Biochemist: The target is a bacterial DUF3343 domain-containing protein: MRYGVIAFDSTHAAIHAEKRLKARCKVSMMPTPRQITASCGISIRFFPDDLGVVREELAALGSSRLYAIYGIADDGSIHPV

The starting antibody Fv, numbered sequentially along each chain, is: VH: QVQLVQSGAEVKKPGSSVKVSCKASGGTINLNIYSWVRQAPGQGLEWMGWILSYYRMTNYAQKFQGRVIITADESSNTAYMELNSLKSEDTAVYYCAKEQNNDDSLLAAGFYEYKMIWGQGTMVTVSS VL: DIVLTQTPLSLPVSLGDQASISCRSSQSLLNSFGNYDLHWYLQKPGQSPKLLIYKGSYRASGVPDRFSGSGSGTDFTLKISRVEAEDLGVYFCSQTVYSFRWTFGAGTKLELK

Modelled complex:
């Protein structure tokens, strides 16, 4: 994957996750990719090497239904990871 | 509890612009998404766009792209919607709305509630 | 755009009746998280919309338990088990499946016979 994207089911979850992740790795906020069905219009971009850190921090959110993690391929295709 | 208070009614001529304000009390503007929705007389609701000012992010409905500008002033805790090149079809009540956040501790404990708070609406009348 | 079709457009009732309002979507409202992004609002004359039901079936805080939402995919229903005078007004369904393209149903007017 070229980079990772975290999408969220709520704006609050996105802001909370960004706060936790930026203490541990390089992340940036981005518009939610238009292919992803989510009401929350903000997502988090991360480097592929940080996937382990990302998974660890998101597990602390208490519910996996609040977020989904995707990889973006070189051709722009989006895949769950 | 957060309240959204909008500016007063306006009467405008075709071709002019209107800028409606939406002041948030009891919270901050910059960490929340604020949406603008309008309702023509006797008609349904129509989403116009949203802003998240902390990240300088906006999104506009295709119908309004090029005519609408949504901004926020963090120092006054106020969001704005400006609609340009007004036509009689733009006569409507304009609402701002926001998603209310859960407490961080409740979110971490698995509690989630979707909540929308709406302003009182601003009537904009466009007539010659 | 996702089209939401409400039926009926007008629903005359007597107080104490059960009421049922349908919202049909032109495409599935299932989001990437396994939730339905379909919401119900009540709007009384001269007032802003008030959220009643979110994510298909969850009652918003302060909403009486006589209101219930159900459905999946493209077909959703709002039920009022026992209509009271404060329940009269126009009911809208709304979808937020995509962050850039929210739409609303045309509304159902709940009114006295």
């Amino acid at each position: 994957m070229r980079y990772g994207v975290i999408a969220f089911d709520s704006t609050h979850a996105a802001i909370h996750a960004e706060k936790r992740l930026k203490a541990r790795c390089k992340v940036s906020m981005m518009p939610t990719p238009r292919q992803i069905t989510a009401s929350c219009g903000i997502s988090i971009r991360f480097f592929p090497d940080d996937l382990g850190v990302v998974r660890e921090e998101l597990a602390a959110l208490g519910s996996s239904r609040l977020y989904a993690i995707y990889g973006i391929a070189d051709d722009g295709s989006i895949h769950p990871v | 509890q957060v309240q959204l208070v909008q500016s007063g009614a306006e009467v405008k001529k075709p071709g002019s612009s209107v800028k409606v304000s939406c002041k948030a009390s009891g919270g901050t503007i910059n960490l929340n998404i604020y949406s603008w929705v309008r309702q023509a007389p006797g008609q349904g609701l129509e989403w116009m766009g949203w802003i998240l000012s902390y990240y300088r992010m906006t999104n506009y409905a295709q119908k309004f792209q090029g005519r609408v500008i949504i901004t926020a002033d963090e120092s006054s805790n106020t969001a704005y919607m400006e609609l340009n090149s007004l036509k009689s079809e733009d006569t409507a009540v304009y609402y701002c709305a926001k998603e209310q956040n859960n407490d961080d501790s409740l979110l971490a404990a698995g509690f989630y509630e979707y909540k929308m708070i709406w302003g009182q609406g601003t009537m904009v009348t466009v007539s010659s | 755009d996702i089209v939401l079709t409400q039926t009926p457009l007008s629903l005359p009732v007597s107080l104490g009746d059960q009421a049922s309002i349908s919202c049909r979507s032109s495409q599935s409202l299932l989001n990437s998280f396994g939730n339905y992004d379909l919401h119900w609002y009540l709007q009384k004359p001269g007032q802003s919309p008030k959220l009643l039901i979110y994510k298909g079936s969850y009652r918003a805080s302060g909403v009486p338990d006589r209101f219930s939402g159900s459905g999946s995919g493209t077909d959703f229903t709002l039920k009022i088990s026992r209509v009271e005078a404060e329940d009269l007004g126009v009911y809208f369904c709304s979808q937020t499946v995509y962050s850039f393209r929210w739409t609303f149903g045309a509304g159902t007017k709940l009114e006295l016979k």

Structural biologist: Nothing here has been measured; all structures and effects on binding are computed predictions.

Biochemist: What happens with light-chain F33S and S99R?

Structural biologist: The pair is predicted to be severely damaging. In CDR-L1, F33 lies against target A7, F8, D9, A38, Y67 and A68, while S99 in CDR-L3 makes a backbone hydrogen bond with target A38. The variant has no reliable modelled placement, and either change could be responsible.

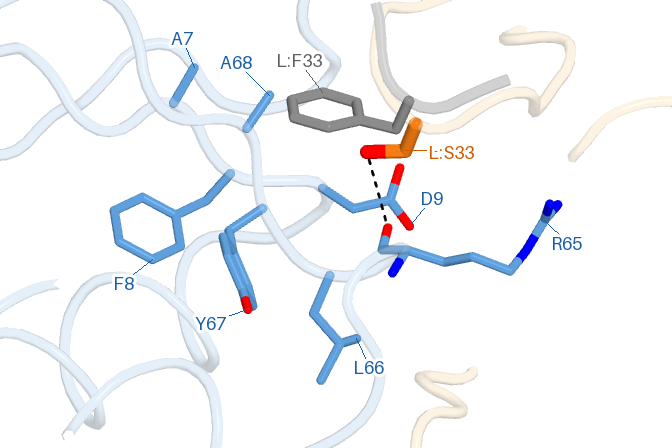
Light-chain F33S near target A7, F8, D9 and Y67, with the old side chain gray, the new one orange and target residues blue. The close-ups each come from a single predicted structure, whose polar contacts are dashed; the description keeps to bonds found in a majority of the models.

Biochemist: Back on the starting design, how about heavy-chain D104S with light-chain V97I?

Structural biologist: That ranks lower. In CDR-H3, serine gives up D104's hydrogen bond to target H12 and only grazes H16. Isoleucine keeps valine's contact with target T37 and backbone bond to A38. Heavy-chain M57 also leaves target I42, so the cause is uncertain.

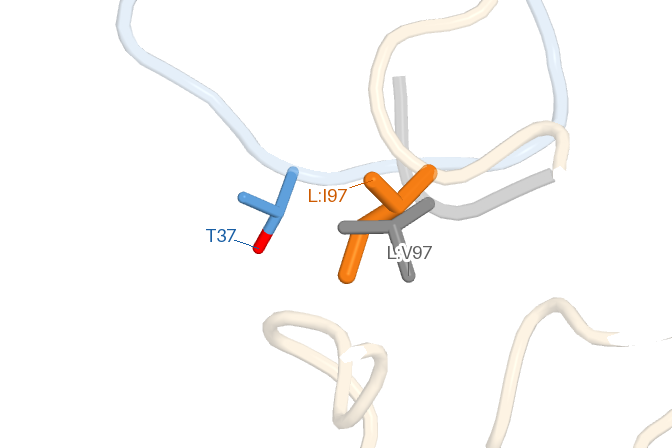
Light-chain V97I beside target T37.

Biochemist: And heavy-chain E99L with light-chain N31Q?

Structural biologist: They come out behind in the prediction. Leucine cannot reproduce E99's hydrogen bond to target T11. N31 bonds to target D9 and touches T37, whereas the longer glutamine bonds to S39 instead. Either loss may contribute.

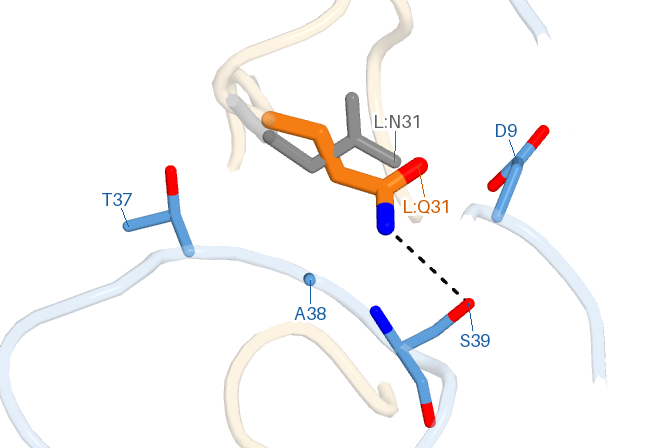
Light-chain N31Q with target D9, T37, A38 and S39.

Biochemist: What about heavy-chain L52V and light-chain T96Y?

Structural biologist: The modelled interface deteriorates. Position 52, in CDR-H2, still meets target I42. Tyrosine rests against target S39, which threonine only brushed, but light-chain S99 loses its backbone bond to target A38. The ring may disturb CDR-L3's fit.

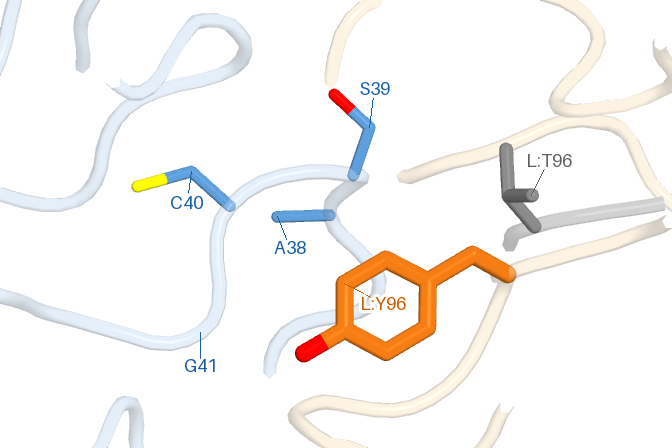
Light-chain T96Y near target A38, S39, C40 and G41.

Biochemist: How do heavy-chain N101E and D104I fare?

Structural biologist: They are predicted to be tolerated, with no clear gain, so neither is kept. Position 101 stays against target H12, and isoleucine trades the H12 hydrogen bond for nonpolar contact with H16. That bond seems replaceable.

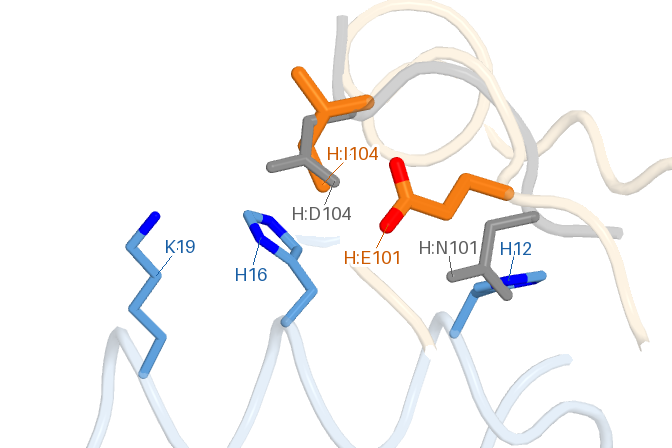
Heavy-chain D104I and N101E with target H12, H16 and K19.

Biochemist: What of light-chain F33G with S99P?

Structural biologist: This variant scores below the starting design. Glycine abandons the ring's broad contact and just skims target T37. Proline touches target R34 and T37 but lacks an amide hydrogen, and the backbone bond to A38 disappears. Heavy-chain W50 and M57 also lose target G41 and I42, suggesting a wider shift.

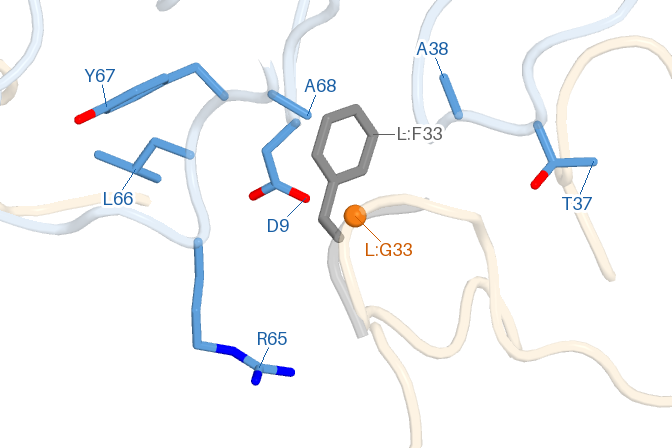
Light-chain F33G near target D9, T37, A38 and Y67.

Biochemist: Does heavy-chain L31M with L52E alter things?

Structural biologist: It ranks about level and is not adopted. In CDR-H1, L31 hardly reaches target T11 and I15, while flexible methionine settles against I15, M29 and I42. Glutamate still touches target I42. Placing a charge by that nonpolar patch might offset methionine's extra contact.

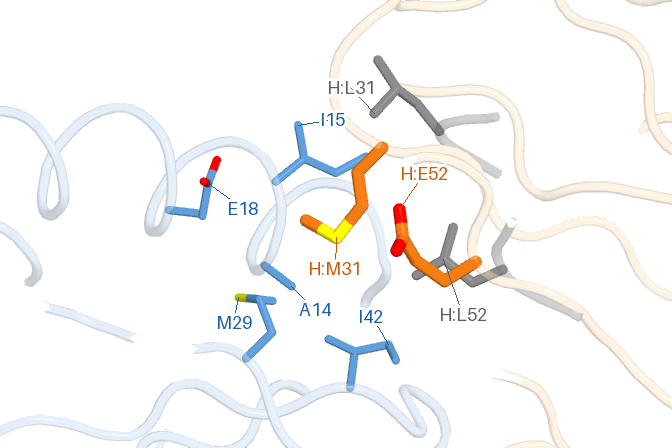
Heavy-chain L31M and L52E with target I15, E18, M29 and I42.

Biochemist: And heavy-chain L31I with Y55I?

Structural biologist: The prediction is essentially unchanged, so the starting design stays. I31 rests on target I15, but I55 loses tyrosine's hydrogen bond to target E18 and contact with M29. Heavy-chain Y112 moves onto target H12 and A13, so gains and losses may cancel.

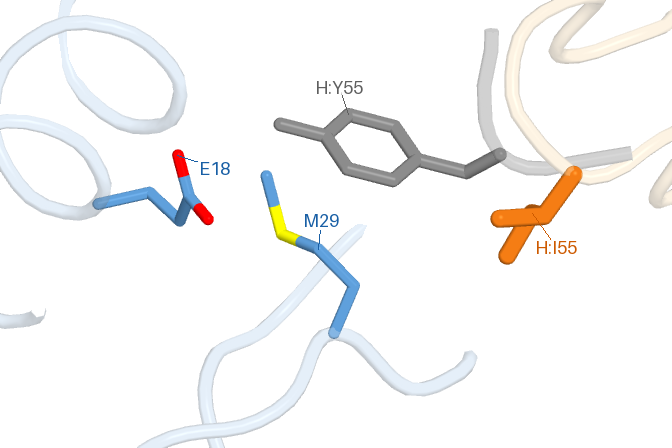
Heavy-chain Y55I near target E18 and M29.

Biochemist: What follows from light-chain N31G and S99L?

Structural biologist: They come out far behind in the prediction, with no trustworthy bound arrangement. Glycine removes the side chain that bonded to target D9, and leucine adds bulk where serine pairs with the backbone of target A38. Crowding there is plausible, but is not isolated.

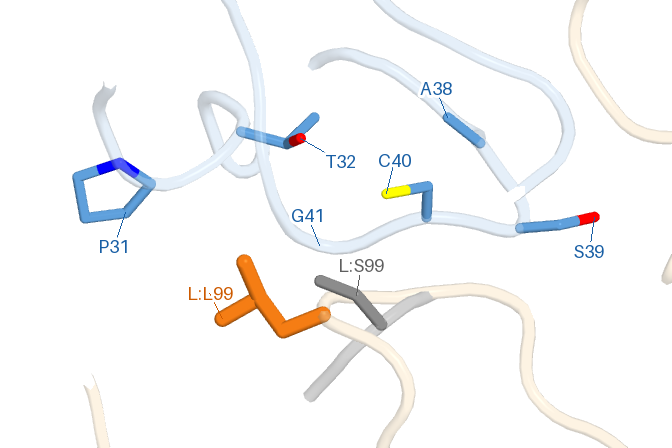
Light-chain S99L near target A38, S39, C40 and G41.

Biochemist: What about heavy-chain I33L alone?

Structural biologist: It is predicted to be advantageous and becomes the current lead. Isoleucine touches target T11, yet leucine makes no consistent target contact, so its contacts do not explain the gain. Moving the side-chain branch may let neighbouring residues settle better.

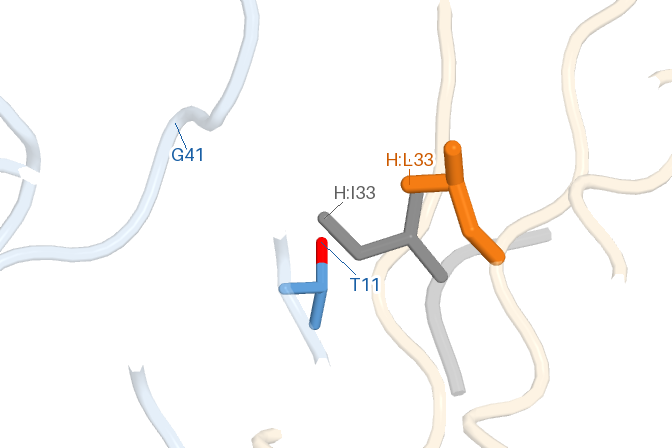
Heavy-chain I33L near target T11 and G41.

Biochemist: On that lead, how do heavy-chain D104S and light-chain F100L do?

Structural biologist: The variant ranks much lower. Serine again loses the hydrogen bond to target H12. In CDR-L3, F100 lies against target R34, whereas leucine meets S39, and heavy-chain Y55 leaves target I42. The ring may help seat the antibody, though D104S could share the blame.

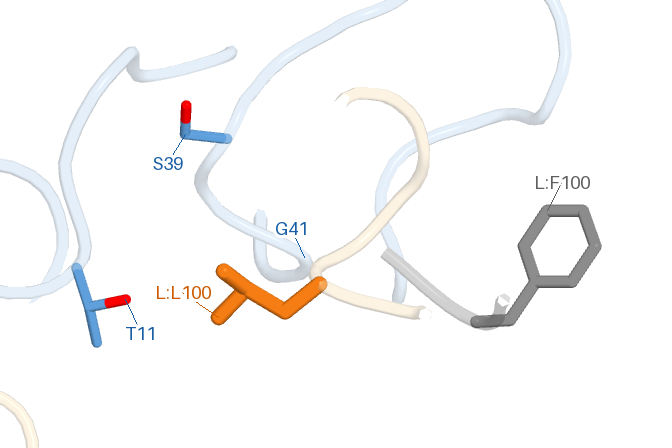
Light-chain F100L with target T11, S39 and G41, the old binder overlaid on the new pose.

Biochemist: And heavy-chain L31E with light-chain F33W?

Structural biologist: The modelled interface deteriorates. In the current lead, L31 contacts target T11 and I15; glutamate scarcely reaches I15. Tryptophan keeps phenylalanine's partners, adds target R65 and L66, and bonds to the R65 backbone, but neighbouring light-chain G34 and N35 lose bonds to target R65 and D9, respectively. The larger ring may displace its own loop.

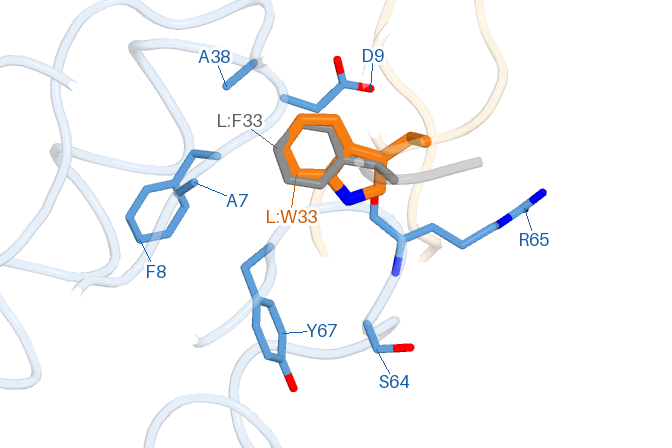
Light-chain F33W among target A7, F8, D9, R65 and Y67.

Biochemist: How does heavy-chain Y55R compare?

Structural biologist: It scores below the current lead. Tyrosine bonds to target E18 and covers M29 and I42. Arginine makes a salt bridge with E18, but gives up those nonpolar contacts and approaches target K22. Repulsion from that lysine, with the lost packing, probably outweighs the bridge.

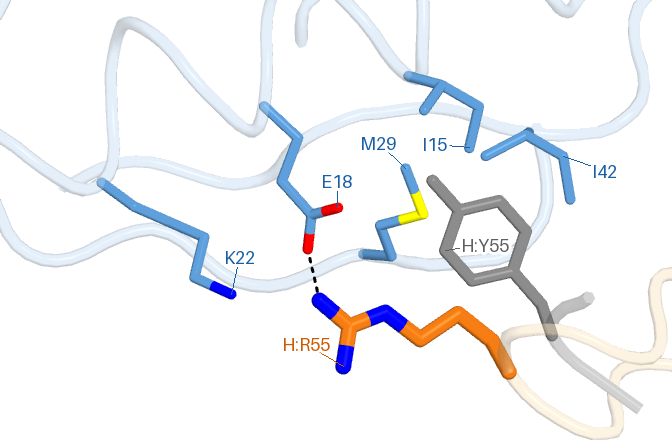
Heavy-chain Y55R with target E18, K22, M29 and I42.

Biochemist: What about heavy-chain Y112F with light-chain N35R?

Structural biologist: They come out ahead in the prediction, and both join the current lead. N35 hydrogen-bonds to target D9 and R65; arginine forms a salt bridge with D9 and bonds to the R65 backbone, despite the nearby like charge. In CDR-H3, phenylalanine loosens tyrosine's contact with target L66. The bridge is a plausible source of the gain, though the changes are not separated.

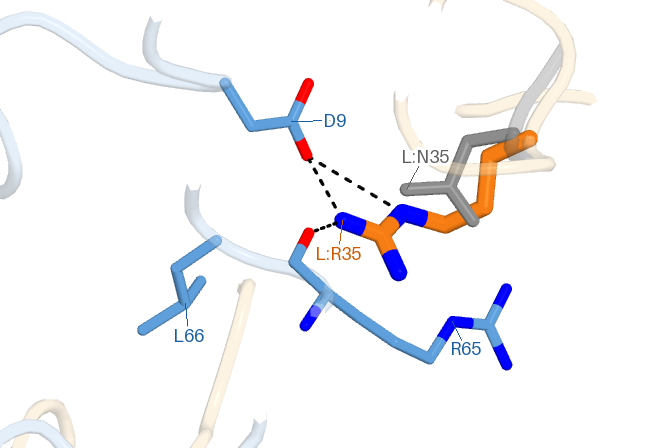
Light-chain N35R with target D9, R65 and L66.

Biochemist: Building on that, what do heavy-chain E99Q and light-chain V97L do?

Structural biologist: The modelled interface improves, and both are carried forward. Glutamine only brushes target T11, where glutamate made a hydrogen bond. Leucine preserves the contact with target T37 and backbone bond to A38, while light-chain N31 leaves T37. These contacts offer no explanation, though removing a charge might lower the cost of shedding water.

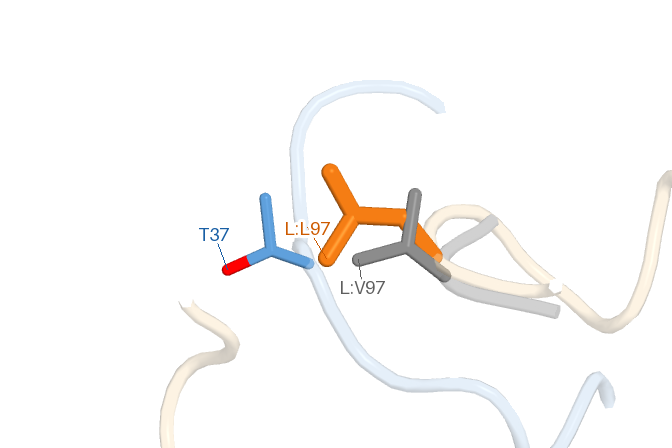
Light-chain V97L beside target T37.

Biochemist: And light-chain F33Y with R35K?

Structural biologist: Together they are predicted to be highly damaging. Tyrosine loses phenylalanine's broad contact, merely grazing target L66, and lysine holds neither the salt bridge to target D9 nor the bond to the R65 backbone. The added hydroxyl may not fit, or lysine may lack arginine's reach and bonding geometry.

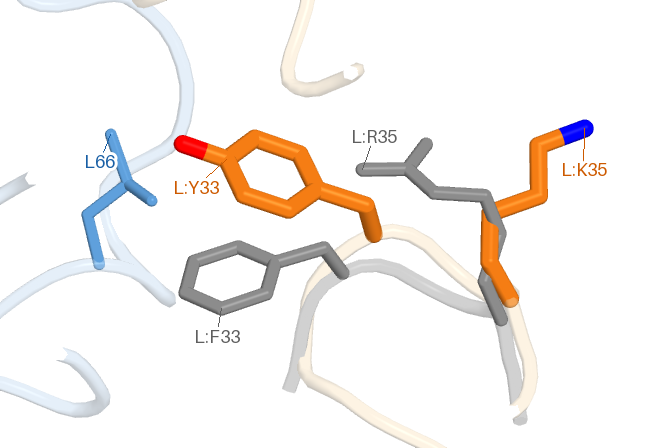
Light-chain F33Y and R35K near target L66, the old binder overlaid on the new pose.

Biochemist: Which design is best overall?

Structural biologist: The one carrying heavy-chain I33L, E99Q and Y112F with light-chain N35R and V97L. It ranks far above the start, with a confidently predicted interface: VH: QVQLVQSGAEVKKPGSSVKVSCKASGGTINLNLYSWVRQAPGQGLEWMGWILSYYRMTNYAQKFQGRVIITADESSNTAYMELNSLKSEDTAVYYCAKQQNNDDSLLAAGFFEYKMIWGQGTMVTVSS VL: DIVLTQTPLSLPVSLGDQASISCRSSQSLLNSFGRYDLHWYLQKPGQSPKLLIYKGSYRASGVPDRFSGSGSGTDFTLKISRVEAEDLGVYFCSQTLYSFRWTFGAGTKLELK

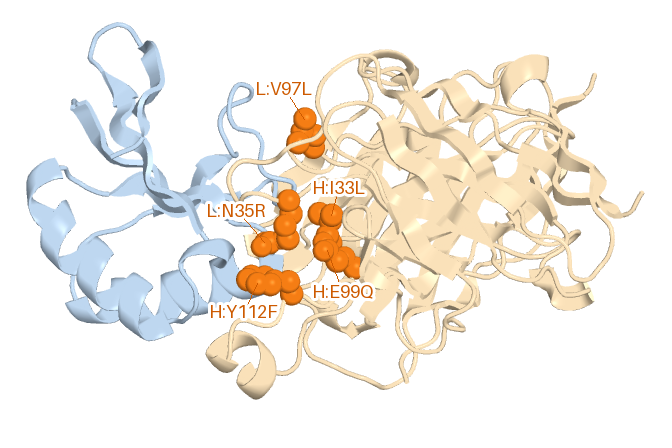
The final complex, target pale blue and binder pale orange, with side chains that differ from the start as orange spheres.

Biochemist: What does this target want from a binder?

Structural biologist: The predictions favor phenylalanine at light-chain 33, against target A7 to D9, A38 and R65 to A68, with light-chain R35 and K55 supplying positive charge for target D9. The target's loop from T37 to S39 takes backbone hydrogen bonds from light-chain S32, L97, S99 and F100. Every variant replacing light-chain F33, S99 or F100 falls behind, although always with a second change.

The nonpolar patch of target I15, M29, P31 and I42 suits heavy-chain L31, L52, Y55 and M57, with the tyrosine also bonding to target E18. Leucine is preferred over isoleucine at heavy-chain 33, while the contacts around target H12 look more adaptable. The predictions argue against arginine at heavy-chain 55 and, less certainly, against bulk at light-chain 96 or 99 or lysine at light-chain 35.